Fitting a nanobody to the loops of glutaredoxin

A surface that mixes charged loops with hydrophobic side chains makes conflicting demands on a binder. Covering the oily parts releases water, but burying the charges and backbone groups beside them is costly unless they find new partners. This site on glutaredoxin, a small redox protein, posed that problem for a nanobody.

The target sequence was: MENSQLRAKIYGIPEDVYRCAGCAAVKEIFDEFKIPYEFIDVIYMAGDVQYNYKAIEEAAKASGVFPSKRVNYPVVILGGVYYPNLRTIKERLGELGYDIDSLD

The starting nanobody was: EVQLVESGGGVVQPGGSLRLSCAASGFSVSIAALYWYRQAAGIERELIAAITVLGGTTYVDSVKGRFTISRDNSENTMYLQMNSLRAEDTGLYYCATFILERGGSIEKYWGQGTLVTVSS

Predicted complex (target, then binder):
């Protein structure tokens, strides 16, 4: 039940604006395991470049740095819980029964 | 330190051509989308061309078919080839990018601009 309803949220930078390697790596893992996720752009192009300030504030709060807006992207929320890096994301997925050894 | 330095501007007659360069330092041009903007006197700076990390290009209608943006990763330089220049192309041309800084902030960087004057 929990695994079948597991979902994630990623605050990150769209790949066509800036090569965010961490954003790409997390998306690849969630795609491999068929974990649905929402990718929230913190920056985007609409004529000129735009900052999604609401998303930046949400990412800052979720990662525990608020009121600072100096956020290390991506900010990943898996099953409602923030994980600070790829290693901890993989560890959590392994705890949930995903075959993390198949990833590399 | 991230820096962008434009060059190649000058005075040209209508119908002429110029090639602008944007030399980058402090980051690789391969990791960030790169942009050309222009600013005519008394007008807001406008985006005119972009090249994405994956090599896709976009242009505003007023320059499409006349201007070509490109990137040379080995020279760490972006270019804007401007052909069939018109008087309305006169202005200060800037390159720009966005960099994810250490410590997580997303910062916009601009060059100093290079002046293009199209006059008869």

Every structure and binding outcome described here was computed, and none was measured. Residues are numbered sequentially along each chain, without an antibody numbering scheme.

At the start, the nanobody's first two binding loops, CDR1 and CDR2, lay along target residues D16 to R19. The third, CDR3, reached target I13, Y18, I43 and V49, while the framework met target G47 and D48. Each mutant was made from, and compared with, the best design so far, called the working design.

The first mutant, A32→S in CDR1, was predicted to be neutral and was not kept. Alanine rested against target Y18, and serine did the same. The added hydroxyl found no hydrogen-bond partner on the target, so it apparently had little to offer.

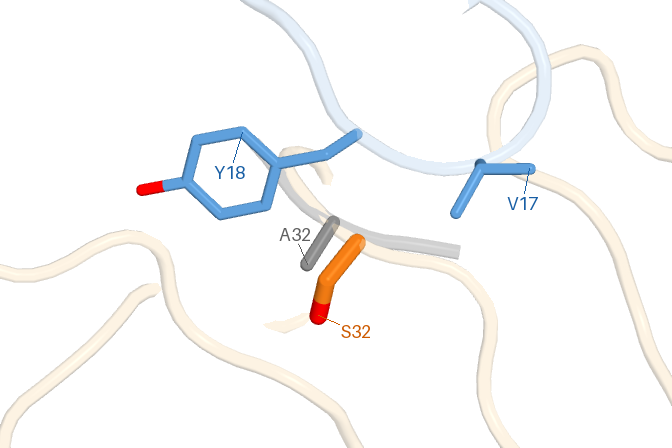
A32→S beside target V17 and Y18, with the old side chain in gray, the new one in orange and target residues in blue. The close-ups each come from a single predicted structure, whose polar contacts are dashed; the text counts only contacts that most of the models share.

With I106→L in CDR3, predicted affinity was higher, and this mutant became the working design. Both isomers lay against target I13 and I43. Elsewhere, the backbone of binder G103 gained a hydrogen bond to target N72, while binder L47 left target G47 and binder K108 lost its salt bridge to target D48. Leucine branches farther from the backbone than isoleucine, which may have let the loop settle better over the same hydrophobic patch.

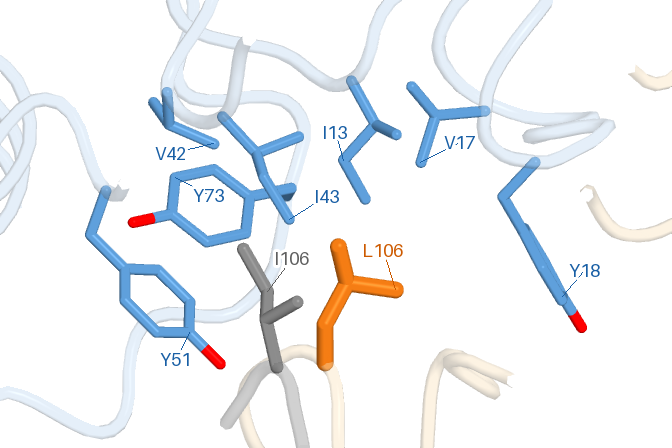
I106→L among target residues including I13, I43, Y51 and Y73.

The combination A33→Y/V53→Y/G103→S/G104→Q, spanning all three loops, was strongly disfavored by the calculation. Binder A33 and V53 had made backbone hydrogen bonds with target V17 and D16, respectively, and the two glycines had lain near target N72. The mutant could not be placed reliably on the target. Tyrosines may have been too bulky where the backbones approached so closely, although no single mutation could be blamed.

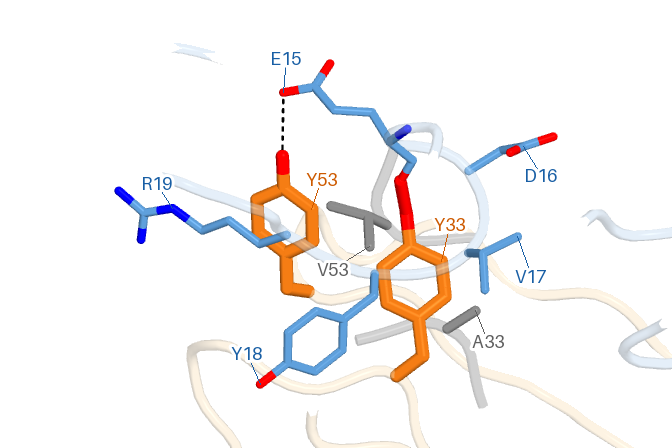
A33→Y/V53→Y with the target segment from E15 to R19.

S30→A/I31→P/G104→M/S105→D, in CDR1 and CDR3, left predicted affinity about the same and was set aside. Proline preserved both the contact with target Y18 and the backbone hydrogen bond with target R19. Binder A30 had no stable partner, and M104 and D105 only grazed the loop around target R70. Binder L106 gained a backbone hydrogen bond to target Y51 as binder V53 lost its own to target D16, so gains and losses may have cancelled.

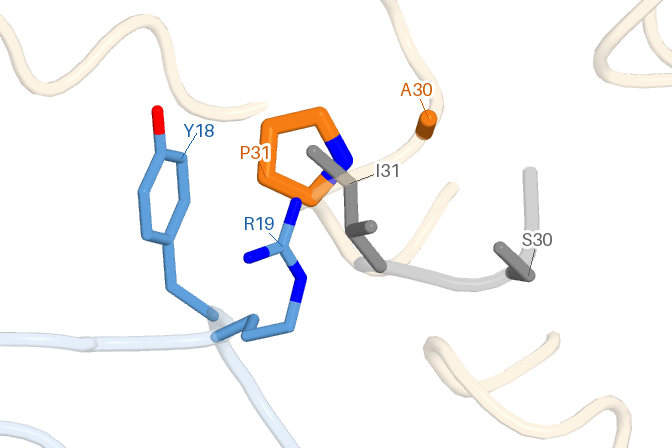
S30→A/I31→P next to target Y18 and R19.

S105→L in CDR3 was predicted to impair binding, so serine stayed. It had only skimmed target K69, R70, V71 and Y73, whereas leucine settled against R70, and binder I31 stopped leaning on target R19. A closer contact need not be a favorable one, and this charged loop may have offered little reward for a large hydrophobic group.

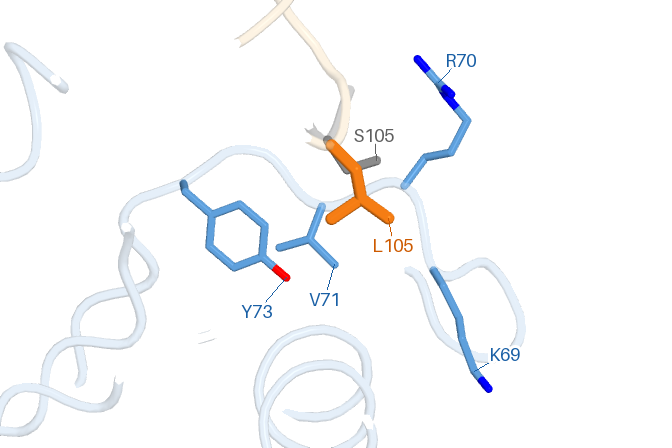
S105→L with target K69, R70, V71 and Y73.

L54→Y in CDR2 was predicted to be beneficial and joined the working design. Leucine had made no lasting contact with the target. Tyrosine lay against target E15 and D16 and hydrogen-bonded to E15, while neighboring binder V53 picked up target V17. A broad ring tipped with a hydrogen-bond donor plausibly suited this acidic edge better than a plain hydrocarbon.

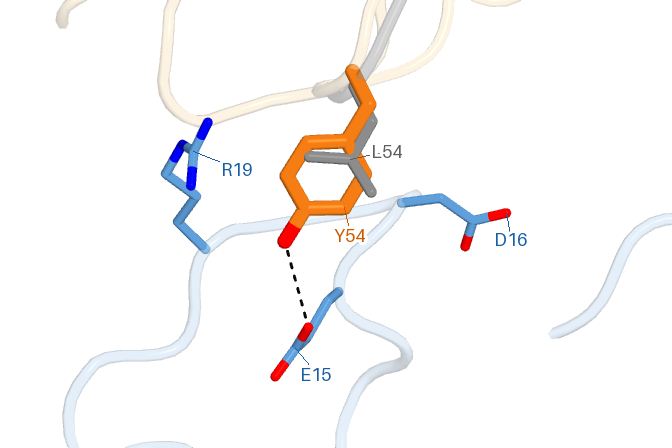
L54→Y near target E15, D16 and R19.

Predicted affinity was lower for L100→Q in CDR3, and the working design kept its leucine. That side chain had touched target I13, Y18 and Y73, but glutamine reached only Y18, and binder A32 lost its contact with that ring. The likely cost was giving up hydrophobic contact without gaining a hydrogen bond for the amide.

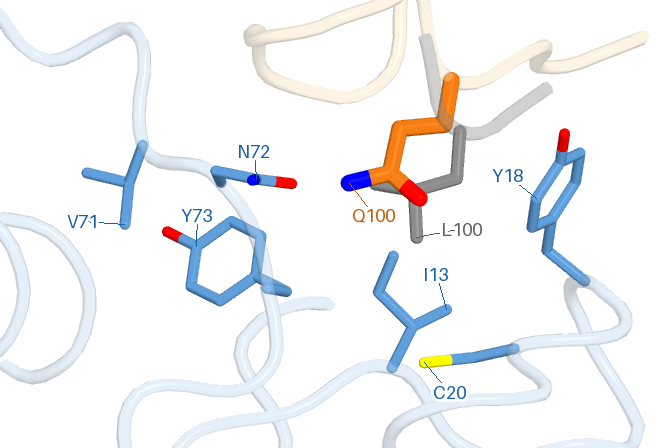
L100→Q among target residues including I13, Y18 and Y73.

Shortening the adjacent CDR3 residue with I99→V made little difference to the prediction, and isoleucine was retained. Valine still met target Y18. Binder V53 gained a contact with target E15, and binder L47 lost one with target M45. The extra carbon of isoleucine seemed dispensable.

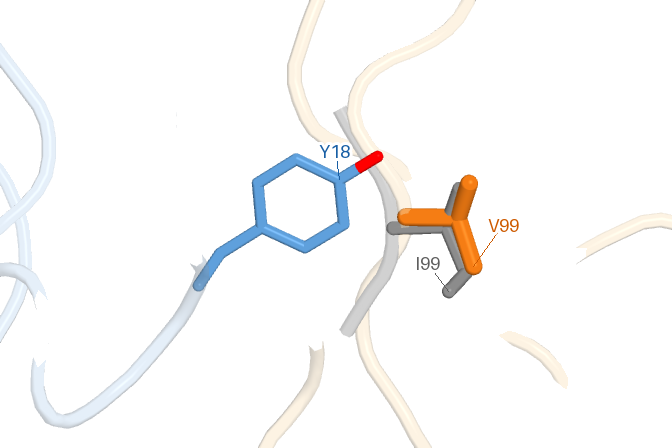
I99→V beside target Y18.

I31→E/Y54→T/L100→V/G104→W, touching all three loops, was predicted to be highly deleterious. Binder E31 kept the backbone bond with target R19 but lost isoleucine's packing against Y18 and R19. Threonine at 54 gave up target E15 and D16, valine at 100 no longer reached target Y73, and tryptophan at 104 leaned on target R70. Binder V53 also lost its backbone bond with target D16. A loosened CDR2 was one plausible cause, and a restored salt bridge from binder K108 to target D48 did not rescue the mutant.

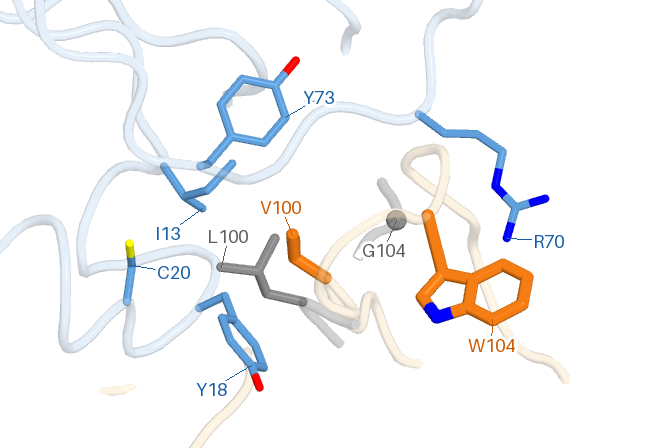
L100→V/G104→W with target I13, Y18, C20, R70 and Y73.

I31→E/G56→R/L100→Q/S105→G, also touching all three loops, was predicted to improve binding greatly, and all four mutations were carried forward. Arginine at 56 formed a salt bridge with target D16, where glycine had offered no stable contact. Glycine at 105 made a backbone hydrogen bond with target V71, which serine had only brushed, and the backbones of binder L106 and K108 bonded to target Y51. Binder E31 again kept just its backbone bond with target R19.

Glutamine at 100, disfavored on its own, now maintained contact with target I13, Y18 and Y73 and hydrogen-bonded to the Y73 backbone. Perhaps the flexible glycine let CDR3 sit where the amide could be satisfied. The gain belonged to the set, however, and could not be assigned to one member.

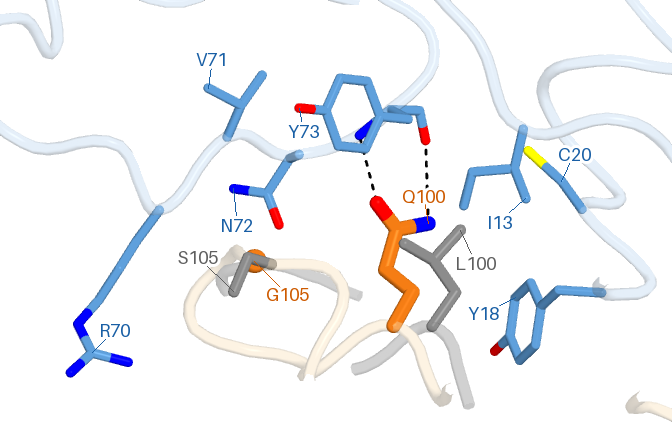
L100→Q/S105→G among target residues including I13, Y18, V71 and Y73.

The calculation heavily disfavored L106→H in CDR3. Leucine had covered target I13 and I43 while its backbone bonded to target Y51, and with histidine no dependable binding arrangement emerged. A polar, flat imidazole was probably a poor match for two aliphatic side chains.

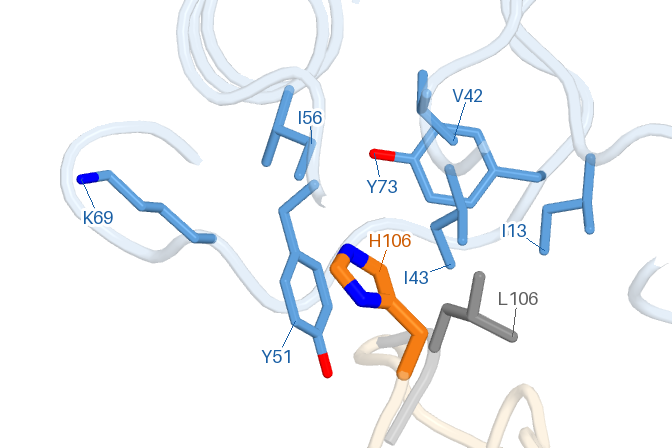
L106→H among target residues including I13, V42, I43 and Y51.

For V53→K/Y54→N/Q100→W/G105→Y, in CDR2 and CDR3, predicted affinity was far lower. The replaced residues had engaged target E15 to Y18 on one side and target I13, V71 and Y73 on the other. The mutant's position was too uncertain to read new contacts from it. Crowding by two large aromatics in CDR3 was a possible cause, as was disruption of CDR2.

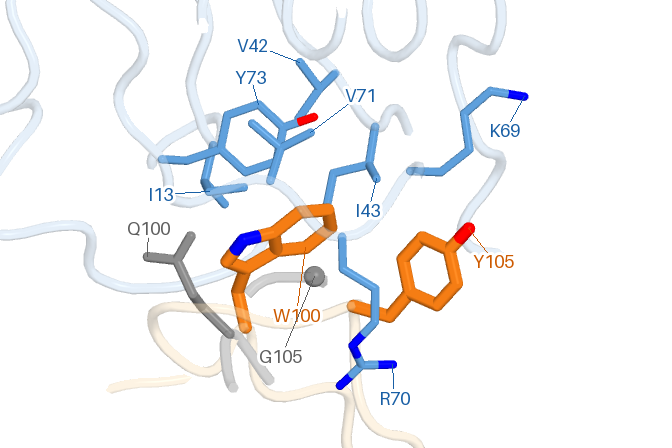
Q100→W/G105→Y among target residues including I13, R70, V71 and Y73.

Y54→F/G104→S/G105→S/L106→I, in the same two loops, was predicted to impair binding severely. Phenylalanine stayed against target E15 and D16 and made a backbone bond to D16, but lacked the hydroxyl to bond with E15. The serines engaged target R70 in place of the glycines' backbone bonds to target N72 and V71. Isoleucine kept target I13 but lost I43 and the bond to Y51, as did binder K108 its own Y51 bond. Conservative substitutions had together undone much of the backbone pairing of CDR3, which may explain the result.

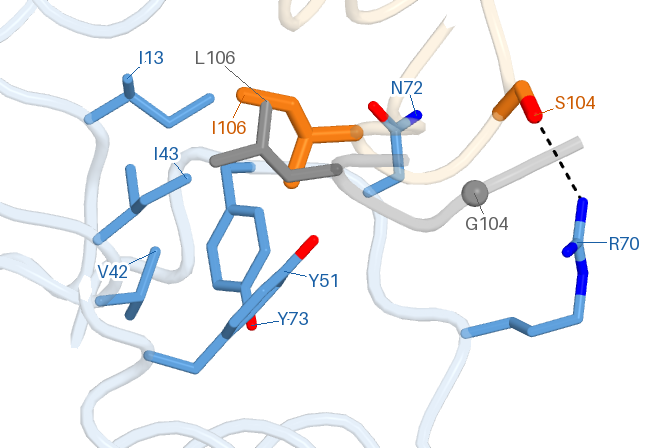
G104→S/L106→I among target residues including I13, I43, Y51, R70 and N72.

On its own, G104→Q in CDR3 was predicted to be neutral, and glycine remained. Glutamine hydrogen-bonded to target R70, and binder G103 took over the backbone bond to target N72. Binder G105 lost its bond with target V71, while the backbone of binder Q100 gained one to target Y18. The loop tip appeared able to trade one polar contact for another.

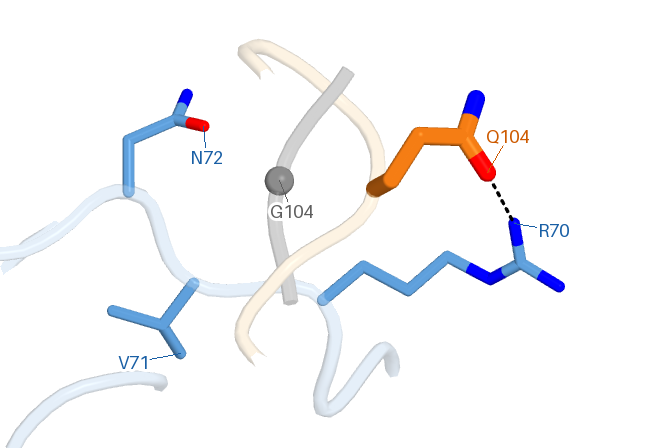
G104→Q with target R70, V71 and N72.

Y35→M/F98→L/G103→E/K108→Y, in CDR1 and CDR3, had much lower predicted affinity. Binder F98 had spanned target I43, V49 and Y51, whereas leucine reached only I43. Position 35 shifted from target V49 to M45, and glutamate at 103 scarcely met target R70. Tyrosine at 108 touched target V49, but the backbone bonds from binder 106 and 108 to target Y51 disappeared. Together the mutations seemed to weaken the hold on the target's strands.

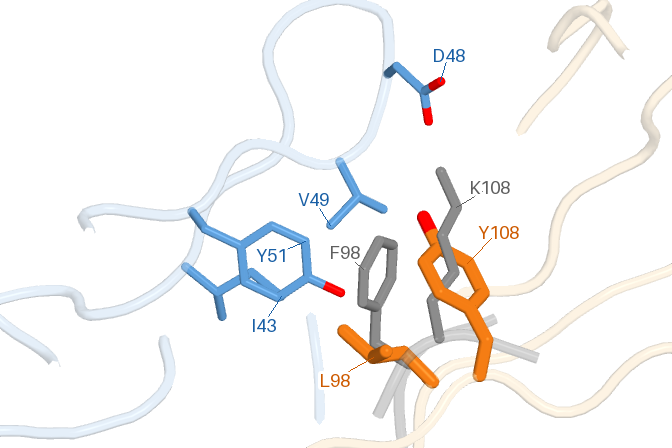
F98→L/K108→Y with target I43, D48, V49 and Y51.

I99→M in CDR3 was predicted to be strongly deleterious. Methionine touched target Y18 just as isoleucine had, so that contact did not explain the drop. Elsewhere, binder L106 and K108 lost their bonds to target Y51 and binder V53 left target Y18, although CDR2 gained hydrogen bonds to target D16. Since valine had been tolerated, branching close to the backbone may have helped to shape the loop.

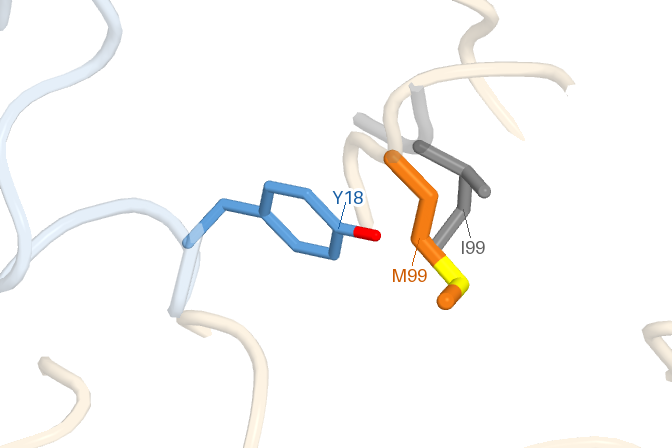
I99→M beside target Y18.

Y54→R in CDR2 was neither favored nor disfavored by the calculation, and tyrosine stayed. Arginine replaced the hydrogen bond to target E15 with a salt bridge, remained against target D16 and added a backbone bond to it. A long side chain able to donate hydrogen bonds seemed to serve here, whether aromatic or charged.

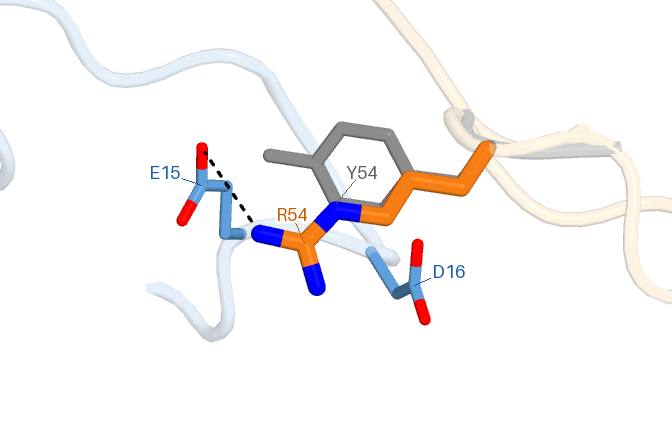
Y54→R with target E15 and D16.

The best design overall carried I31→E/L54→Y/G56→R/L100→Q/S105→G/I106→L. Its predicted affinity was far higher than that of the starting nanobody, and its interface was modelled with confidence.

Its sequence was: EVQLVESGGGVVQPGGSLRLSCAASGFSVSEAALYWYRQAAGIERELIAAITVYGRTTYVDSVKGRFTISRDNSENTMYLQMNSLRAEDTGLYYCATFIQERGGGLEKYWGQGTLVTVSS

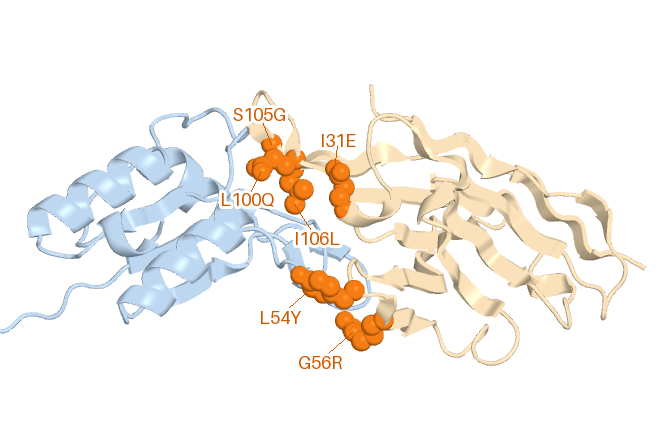
The whole final complex, with the target in pale blue, the binder in pale orange and side chains that differ from the start as orange spheres.

Against this target, the predictions favor a hydrophobic center with polar partners around it. The center is binder L106 against target I13 and I43, with aromatic F98 across target I43, V49 and Y51, and isoleucine or valine at 99 beside target Y18. At the acidic edge, they favor tyrosine or arginine at binder 54 for target E15. Arginine at 56 for target D16, glutamine at 100 for the target Y73 backbone and glycine at 105 were favored as part of one set with E31, and that glutamine should not be expected to help alone.

The favored model also relies on backbone hydrogen bonds, from binder 31, 33 and 53 to target R19, V17 and D16, and from CDR3 to target Y51, V71 and N72. The predictions argue against histidine at binder 106, methionine at 99 and leucine at 105. Less certainly, because the mutations came in groups, they warn against bulky residues at binder 33 and 53, short ones at 54, and losing the ring at 98.